User: What surface does this antibody Fv cover on its target, the bacterial small ribosomal subunit protein bS20?

Target: MANHKSAKKRAKQNLVRRQRNRSVKSTLKTLEKKLRAAKASGDDATMELMRQNQSALQKASQKGIIHKNTASRKISRLSKLVHA

Starting design: VH: QVQLVQSGAEVKKPGASVKVSCKAFGYTLSDYSTHWVRQAPGQGLEWVGWIHSNNDKTNYAQKFQGRVTMTRDTSISTAYMELSRLRSDDTAVYYCARADKKIYALDIWGQGTMVTVSS VL: DIQMTQSPSSVSASVGDRVTIACRASESVFGSLNWYQQRPGKAPQLLIYAADRLQSGVPSRFSGSGSGTDFTLTINSLQPEDFATYYCQQYWGTPKTFGGGTKLEIK

A model of the two together, with the target as the first chain:
């Protein structure tokens, strides 16, 4: 009884977490693509897009979706890209 | 030669409005953003706002929100800043400046326009 | 808003001296930090962009360093034309705020 209820609860929780992680990672990928496109075209919005990337990466790290070191490394690399 | 040439000095009374012009030479105005920066006598530089290069979107510093309007007329290569409901602490030199999209800095500045607000 | 703090507010120096000016941001601006020179009665002029990159036509005695929140402008071997006021500006956030300025005076 307890093992069946625990397994069912864990399976539902894993599904919800997987869907959330996929949605957040898709958002991060979209934001990076927009930033790279704005940099390539010389768009005035490049710095604002960089700030959006920073915020999204930090938030994803706070939620445990990506590691803190991964977020920091990506933010640093993207900030250097903006100034390339 | 790339340069920005601003309109002449203005003397205004409190409550009036002022519109400063900034004419671009040697480059296409719509390819760069235009920033406005002011400097009160004996004081430092204060960012007022900007108008985006390719869509006329604007951002203003919070203290000017609701009192400043930045526009441009690309057919005559001229940007404008209008400041309304003037008060004595708006007395300053107002600069326009171009932002280079590759370096993210104000690389060309106008000569400045003195706006004096006195009763 | 990102607040920019410059120090010192003024400095007296002689021709040939090395001068260092500090700029601190209230939050990280990464490498998005510019330096401007303003001679008396003139418009500002860009010296350094992206923290450490020299603008075209600027003498090599000027250099910038730093990242994140702490930045430095250095003038090696001060010349008479360098007596001016210097401003840092962050370009990371909006508004694009300036430091309070550092006035460099002849001793």
């Amino acid at each position: 009884m307890a093992n069946h209820k625990s397994a069912k609860k864990r399976a539902k929780q894993n599904l919800v977490r997987r869907q959330r992680n996929r949605s957040v990672k898709s958002t991060l990928k979209t934001l990076e693509k927009k930033l790279r496109a704005a940099k390539a075209s010389g768009d005035d919005a490049t710095m604002e897009l960089m700030r959006q990337n920073q915020s999204a990466l930090q938030k994803a790290s706070q939620k445990g979706i990506i590691h803190k070191n991964t977020a920091s490394r990506k933010i640093s690399r993207l900030s250097k890209l903006v100034h390339a | 030669q790339v340069q920005l040439v601003q309109s002449g000095a203005e003397v205004k009374k409190p409550g009036a409005s002022v519109k400063v012009s900034c004419k671009a030479f040697g480059y296409t105005l719509s390819d760069y953003s235009t920033h406005w920066v002011r400097q009160a006598p004996g004081q430092g530089l204060e960012w007022v706002g900007w108008i985006h290069s390719n869509n006329d979107k604007t951002n203003y510093a919070q203290k000017f929100q609701g009192r400043v309007t930045m526009t441009r007329d690309t057919s005559i290569s001229t940007a404008y800043m209008e400041l309304s409901r003037l008060r004595s602490d708006d007395t300053a030199v107002y600069y326009c400046a171009r932002a280079d999209k590759k370096i993210y800095a104000l690389d060309i500045w106008g000569q400045g326009t003195m706006v004096t607000v006195s009763s | 808003d990102i607040q920019m703090t410059q120090s010192p507010s003024s400095v007296s120096a002689s021709v040939g001296d090395r001068v260092t000016i500090a700029c601190r941001a209230s939050e990280s601006v990464f490498g998005s930090l510019n330096w401007y020179q303003q001679r008396p009665g003139k418009a500002p002029q860009l010296l350094i962009y992206a923290a450490d990159r020299l603008q075209s036509g600027v003498p090599s005695r000027f250099s910038g360093s730093g990242s994140g929140t702490d930045f430095t402008l250095t003038i090696n071997s001060l010349q008479p034309e360098d007596f001016a006021t210097y401003y840092c500006q962050q370009y990371w956030g909006t508004p694009k705020t300036f430091g309070g300025g550092t006035k460099l005076e002849i001793k």

Expert: It covers a mostly helical surface, including M47, M50, R51 and Q54 in one stretch and I75, S79, V82 and H83 near the C-terminus, plus a loop carrying G42 and D44. Binder residues are marked HC for the heavy chain or LC for the light chain and numbered sequentially along each, while target residues have no prefix. All structures and binding effects here are computed, not measured.

User: How does binding shift, if at all, with HC S33H?

Expert: It shifts sharply downward in the prediction. HC S33, in CDR-H1, only grazes target D44. With histidine the complex cannot be placed reliably, so crowding by the larger ring is just a possible explanation.

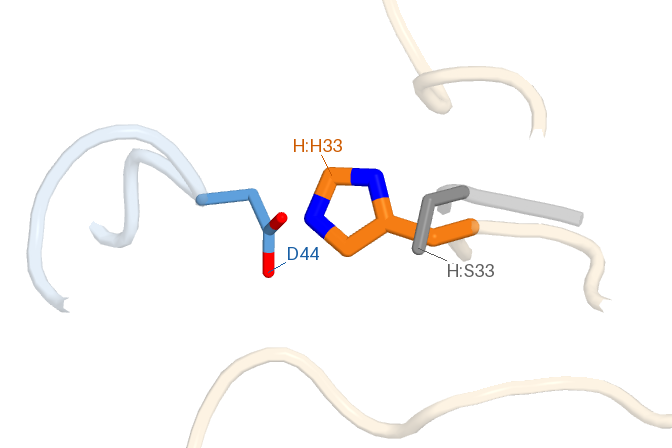
HC S33H beside target D44, with the old side chain in gray, the new one in orange and the target in blue. In every panel, a dashed line is a polar contact in that particular model; the text goes by what most predictions agree on, which may be fewer bonds.

User: What happens when the binder carries LC F30L?

Expert: Predicted binding improves, and this variant becomes the parent, the design that later mutations build on. In CDR-L1, phenylalanine rests against target I75 and S79, whereas leucine only brushes them and M50. Elsewhere, HC H52 meets D44 and HC Y104 hydrogen-bonds to the V82 backbone, while LC W92 loses its Q54 hydrogen bond and S79 contact. The smaller side chain may let the whole Fv settle better.

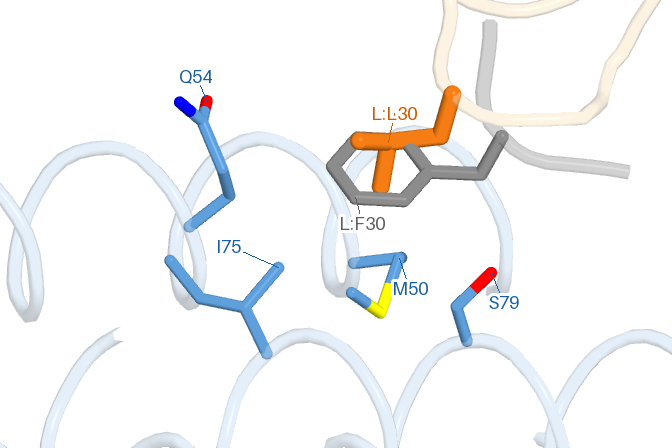
LC F30L with target M50, Q54, I75 and S79.

User: With LC W92Q, is binding tightened or loosened?

Expert: Loosened, by the look of the prediction. The CDR-L3 tryptophan lies across target M47, M50, R51 and Q54. Glutamine keeps the R51 contact and hydrogen-bonds to Q54, but leaves both methionines, and HC Y104 loses hold of V82. New packing by LC I2 and LC L30 apparently cannot replace the broad ring.

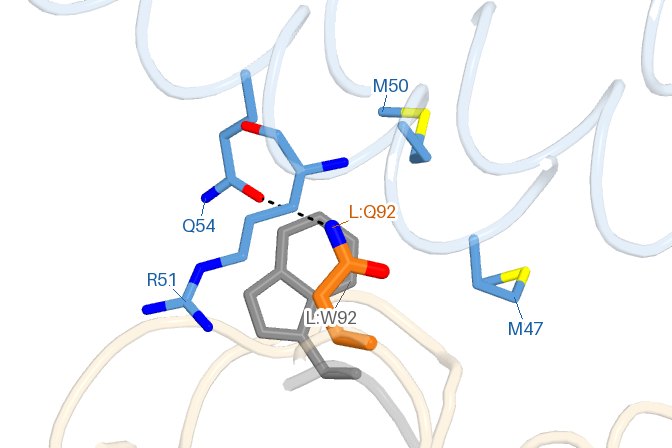
LC W92Q with target M47, M50, R51 and Q54.

User: Would HC K102G give me a better binder than I have now?

Expert: No, a worse one is predicted. The CDR-H3 lysine hardly reaches target K39. Glycine makes a backbone hydrogen bond to D44, and HC Y104 trades its V82 contacts for bonds to the D44 and M47 backbones. HC K101 also loses its bond to G42. Glycine's flexibility may let the loop rearrange unfavorably.

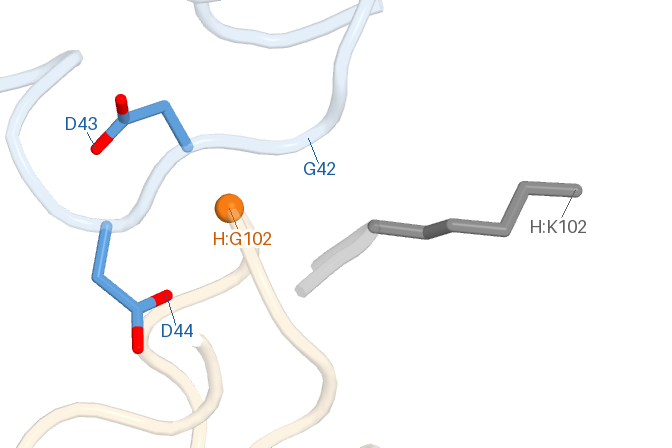
HC K102G with target G42, D43 and D44, the old binder laid onto the new pose.

User: Compared with the parent, does HC S33A improve binding?

Expert: No, modelled binding is on a par, so serine stays. Alanine skims target D44 just as serine does, which suggests that the hydroxyl contributes little.

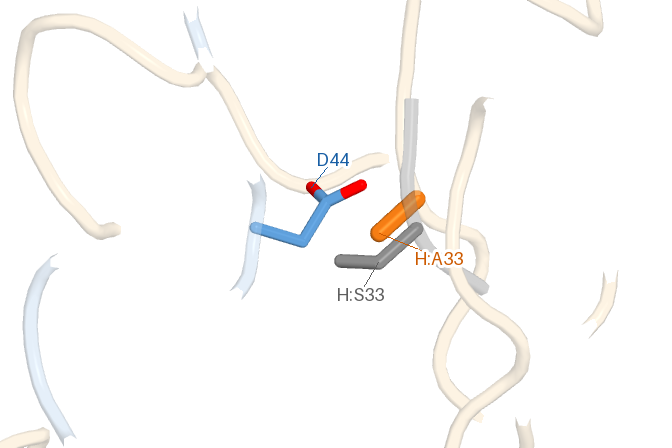
HC S33A beside target D44.

User: Which way, if any, does binding shift with HC S33N?

Expert: It is predicted to shift downward. Asparagine also only grazes target D44, but HC W50 and HC H52 lose their packing there. HC K101 exchanges its G42 hydrogen bond for a salt bridge to D44. Taken with the histidine and alanine rounds, this suggests that only a small residue fits comfortably.

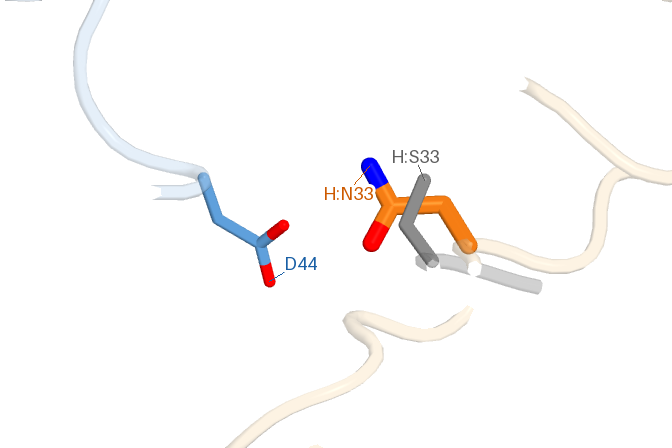
HC S33N beside target D44.

User: What does LC S32R do to binding?

Expert: Predicted binding deteriorates greatly. The CDR-L1 serine hydrogen-bonds to target H83, and with arginine no dependable arrangement of the complex emerges. A long, charged side chain plausibly cannot fit where the short hydroxyl does.

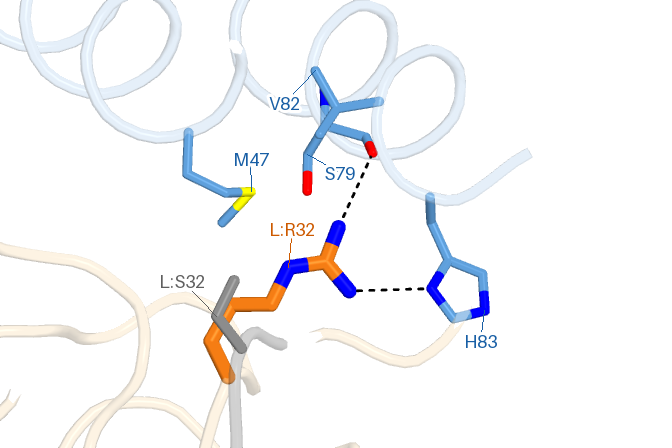
LC S32R with target M47, S79, V82 and H83.

User: Does LC W92E tighten or loosen binding?

Expert: It loosens it greatly, as computed. Of tryptophan's contacts with target M47, M50, R51 and Q54, glutamate retains only packing on R51, with no salt bridge despite their opposite charges. A carboxylate is probably costly beside the nonpolar methionines.

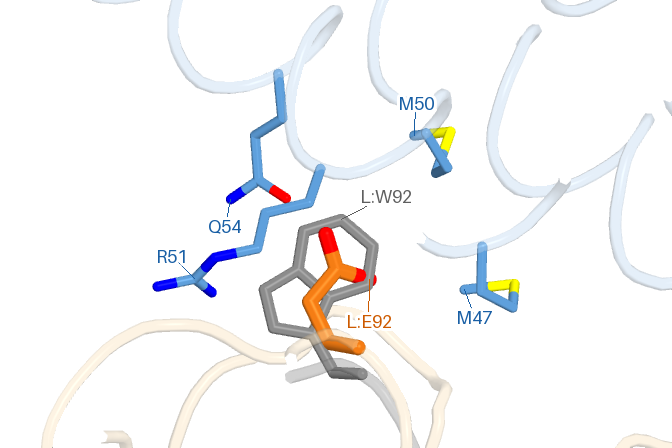
LC W92E with target M47, M50, R51 and Q54.

User: Would ordering HC Y104N get me a better binder?

Expert: No, a far worse one is expected. This CDR-H3 tyrosine sits against target T46, M47 and V82 and hydrogen-bonds to the V82 backbone. Asparagine keeps only M47, and seems too short to bridge the two helical stretches.

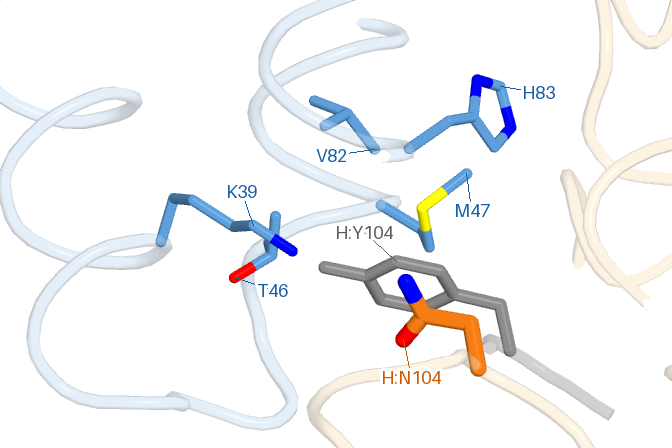
HC Y104N with target K39, T46, M47, V82 and H83.

User: Does LC R53Y bind better than the parent?

Expert: No, predicted binding declines. The CDR-L2 arginine leans on target H83 and hydrogen-bonds to its backbone, while tyrosine finds no lasting contact. The rigid, neutral ring may suit this spot less than a flexible, positive side chain.

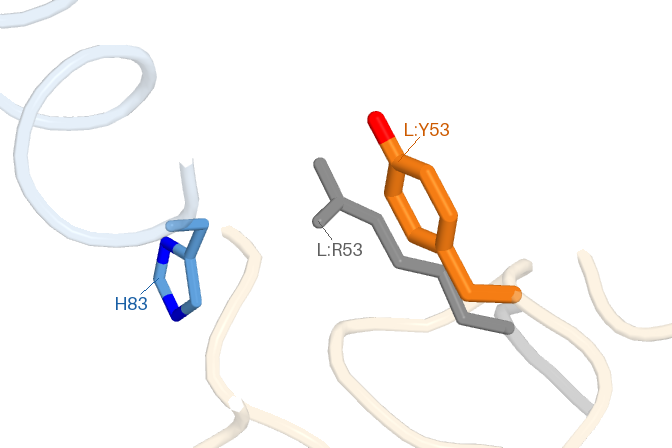
LC R53Y beside target H83.

User: How does binding shift, if at all, with LC W92F?

Expert: It shifts upward in the prediction, and the mutation joins LC F30L in the parent. Phenylalanine preserves tryptophan's packing on target M47, M50, R51 and Q54, and the framework residue LC I2 now reaches R51. The smaller aromatic ring may cover the same patch with an easier fit.

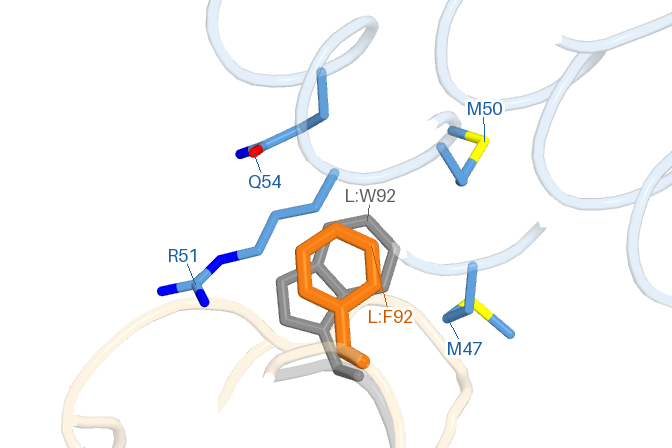
LC W92F with target M47, M50, R51 and Q54.

User: What happens when this parent carries LC R53K?

Expert: Binding is expected to stay level, and arginine is retained. Lysine gives up the hydrogen bond to the target H83 backbone and makes no persistent contact. That bond therefore looks dispensable, and its loss alone does not explain the tyrosine round. The shared positive charge may matter more.

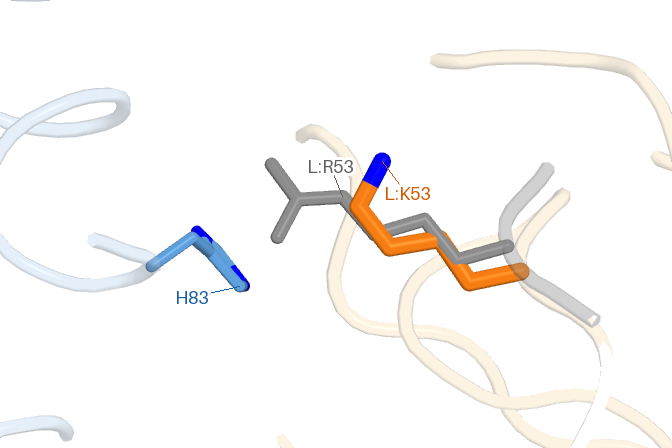
LC R53K beside target H83.

User: Is binding tighter or looser with LC F92I?

Expert: Looser, according to the prediction. Isoleucine holds on to target M47 and R51 but loses M50 and Q54. Being hydrophobic is apparently not enough, since a branched side chain covers less of this patch than a flat ring.

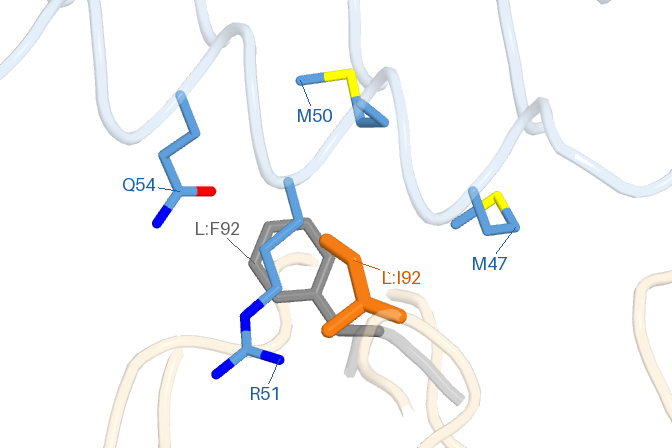
LC F92I with target M47, M50, R51 and Q54.

User: Would LC T94W make a better binder?

Expert: No, it is modelled as a worse one. The CDR-L3 threonine lightly touches target R51. Tryptophan hydrogen-bonds to E48, and HC H52 gains a bond to D44, while LC I2 comes off R51. These contacts do not clearly explain the decline.

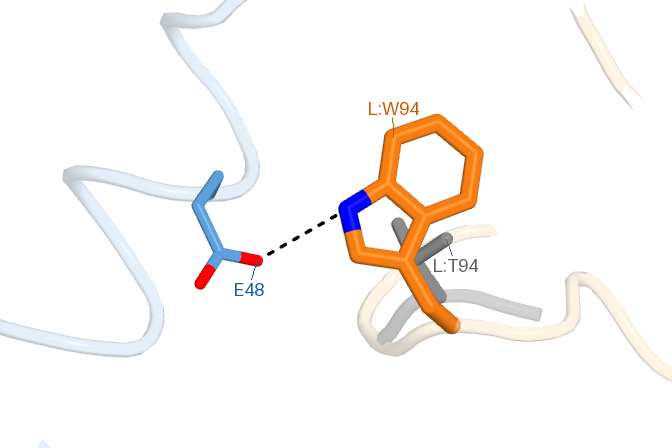
LC T94W beside target E48.

User: Against the parent, is binding improved by HC Y104S?

Expert: No, computed binding declines steeply. In this parent, tyrosine contacts target M47, V82 and H83 and bonds to the V82 backbone. Serine yields no trustworthy structure of the complex. As with asparagine, a small polar group seems unable to replace the ring's reach and surface.

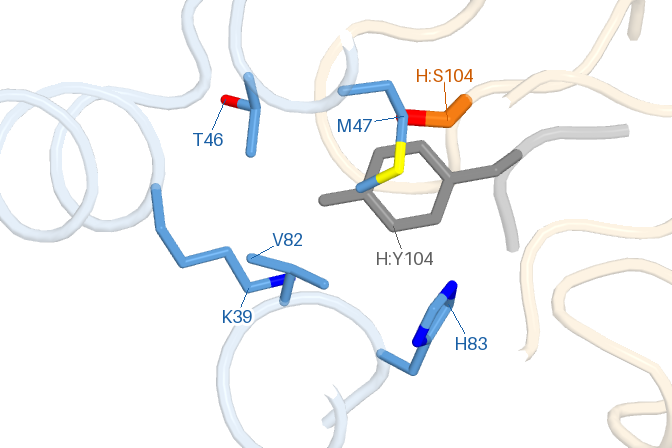
HC Y104S with target K39, T46, M47, V82 and H83.

User: Does binding shift with HC S53V?

Expert: It is predicted to shift downward. The CDR-H2 serine hydrogen-bonds to target D44 through both backbone and side chain. Valine keeps the backbone bond but sets a nonpolar group against the carboxylate, probably a poor exchange. The bonds from HC K101 to G42 and from HC Y104 to V82 also disappear.

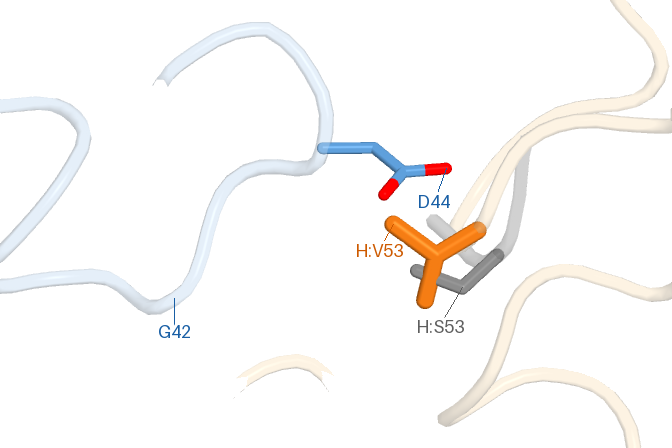
HC S53V with target G42 and D44.

User: Which design is best overall?

Expert: The one carrying LC F30L and LC W92F. It is predicted to bind far better than the start, with moderate confidence in the modelled interface.

Final design: VH: QVQLVQSGAEVKKPGASVKVSCKAFGYTLSDYSTHWVRQAPGQGLEWVGWIHSNNDKTNYAQKFQGRVTMTRDTSISTAYMELSRLRSDDTAVYYCARADKKIYALDIWGQGTMVTVSS VL: DIQMTQSPSSVSASVGDRVTIACRASESVLGSLNWYQQRPGKAPQLLIYAADRLQSGVPSRFSGSGSGTDFTLTINSLQPEDFATYYCQQYFGTPKTFGGGTKLEIK

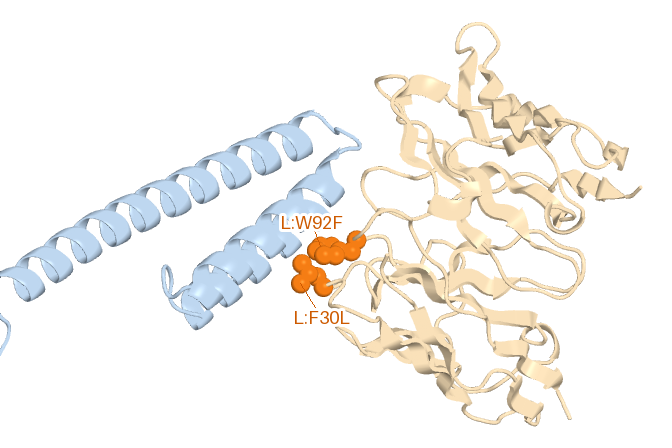
The whole final complex, with the target in pale blue, the binder in pale orange and the side chains of LC L30 and LC F92 as orange spheres.

User: What does this target want from a binder?

Expert: The predictions favor aromatic rings on the helices. HC Y104 spans target M47, V82 and H83, and small polar replacements fare far worse. At LC 92, over M47, M50, R51 and Q54, phenylalanine is preferred to tryptophan, while isoleucine, glutamine and especially glutamate are disfavored. At LC 30, near I75, the preference is instead for leucine over a ring.

Around those anchors, they favor serines that can hydrogen-bond, HC S53 to target D44 and LC S32 to H83, with a small serine or alanine at HC 33 and arginine or lysine at LC 53. In the final model, HC W50, HC H52 and HC K101 also hold the target loop and LC E27 forms a salt bridge with R51, though no round tests them. The predictions argue against extra bulk at HC 33, LC 32 and LC 94, valine at HC 53, tyrosine at LC 53 and glycine at HC 102, even where the mutation brings a new hydrogen bond.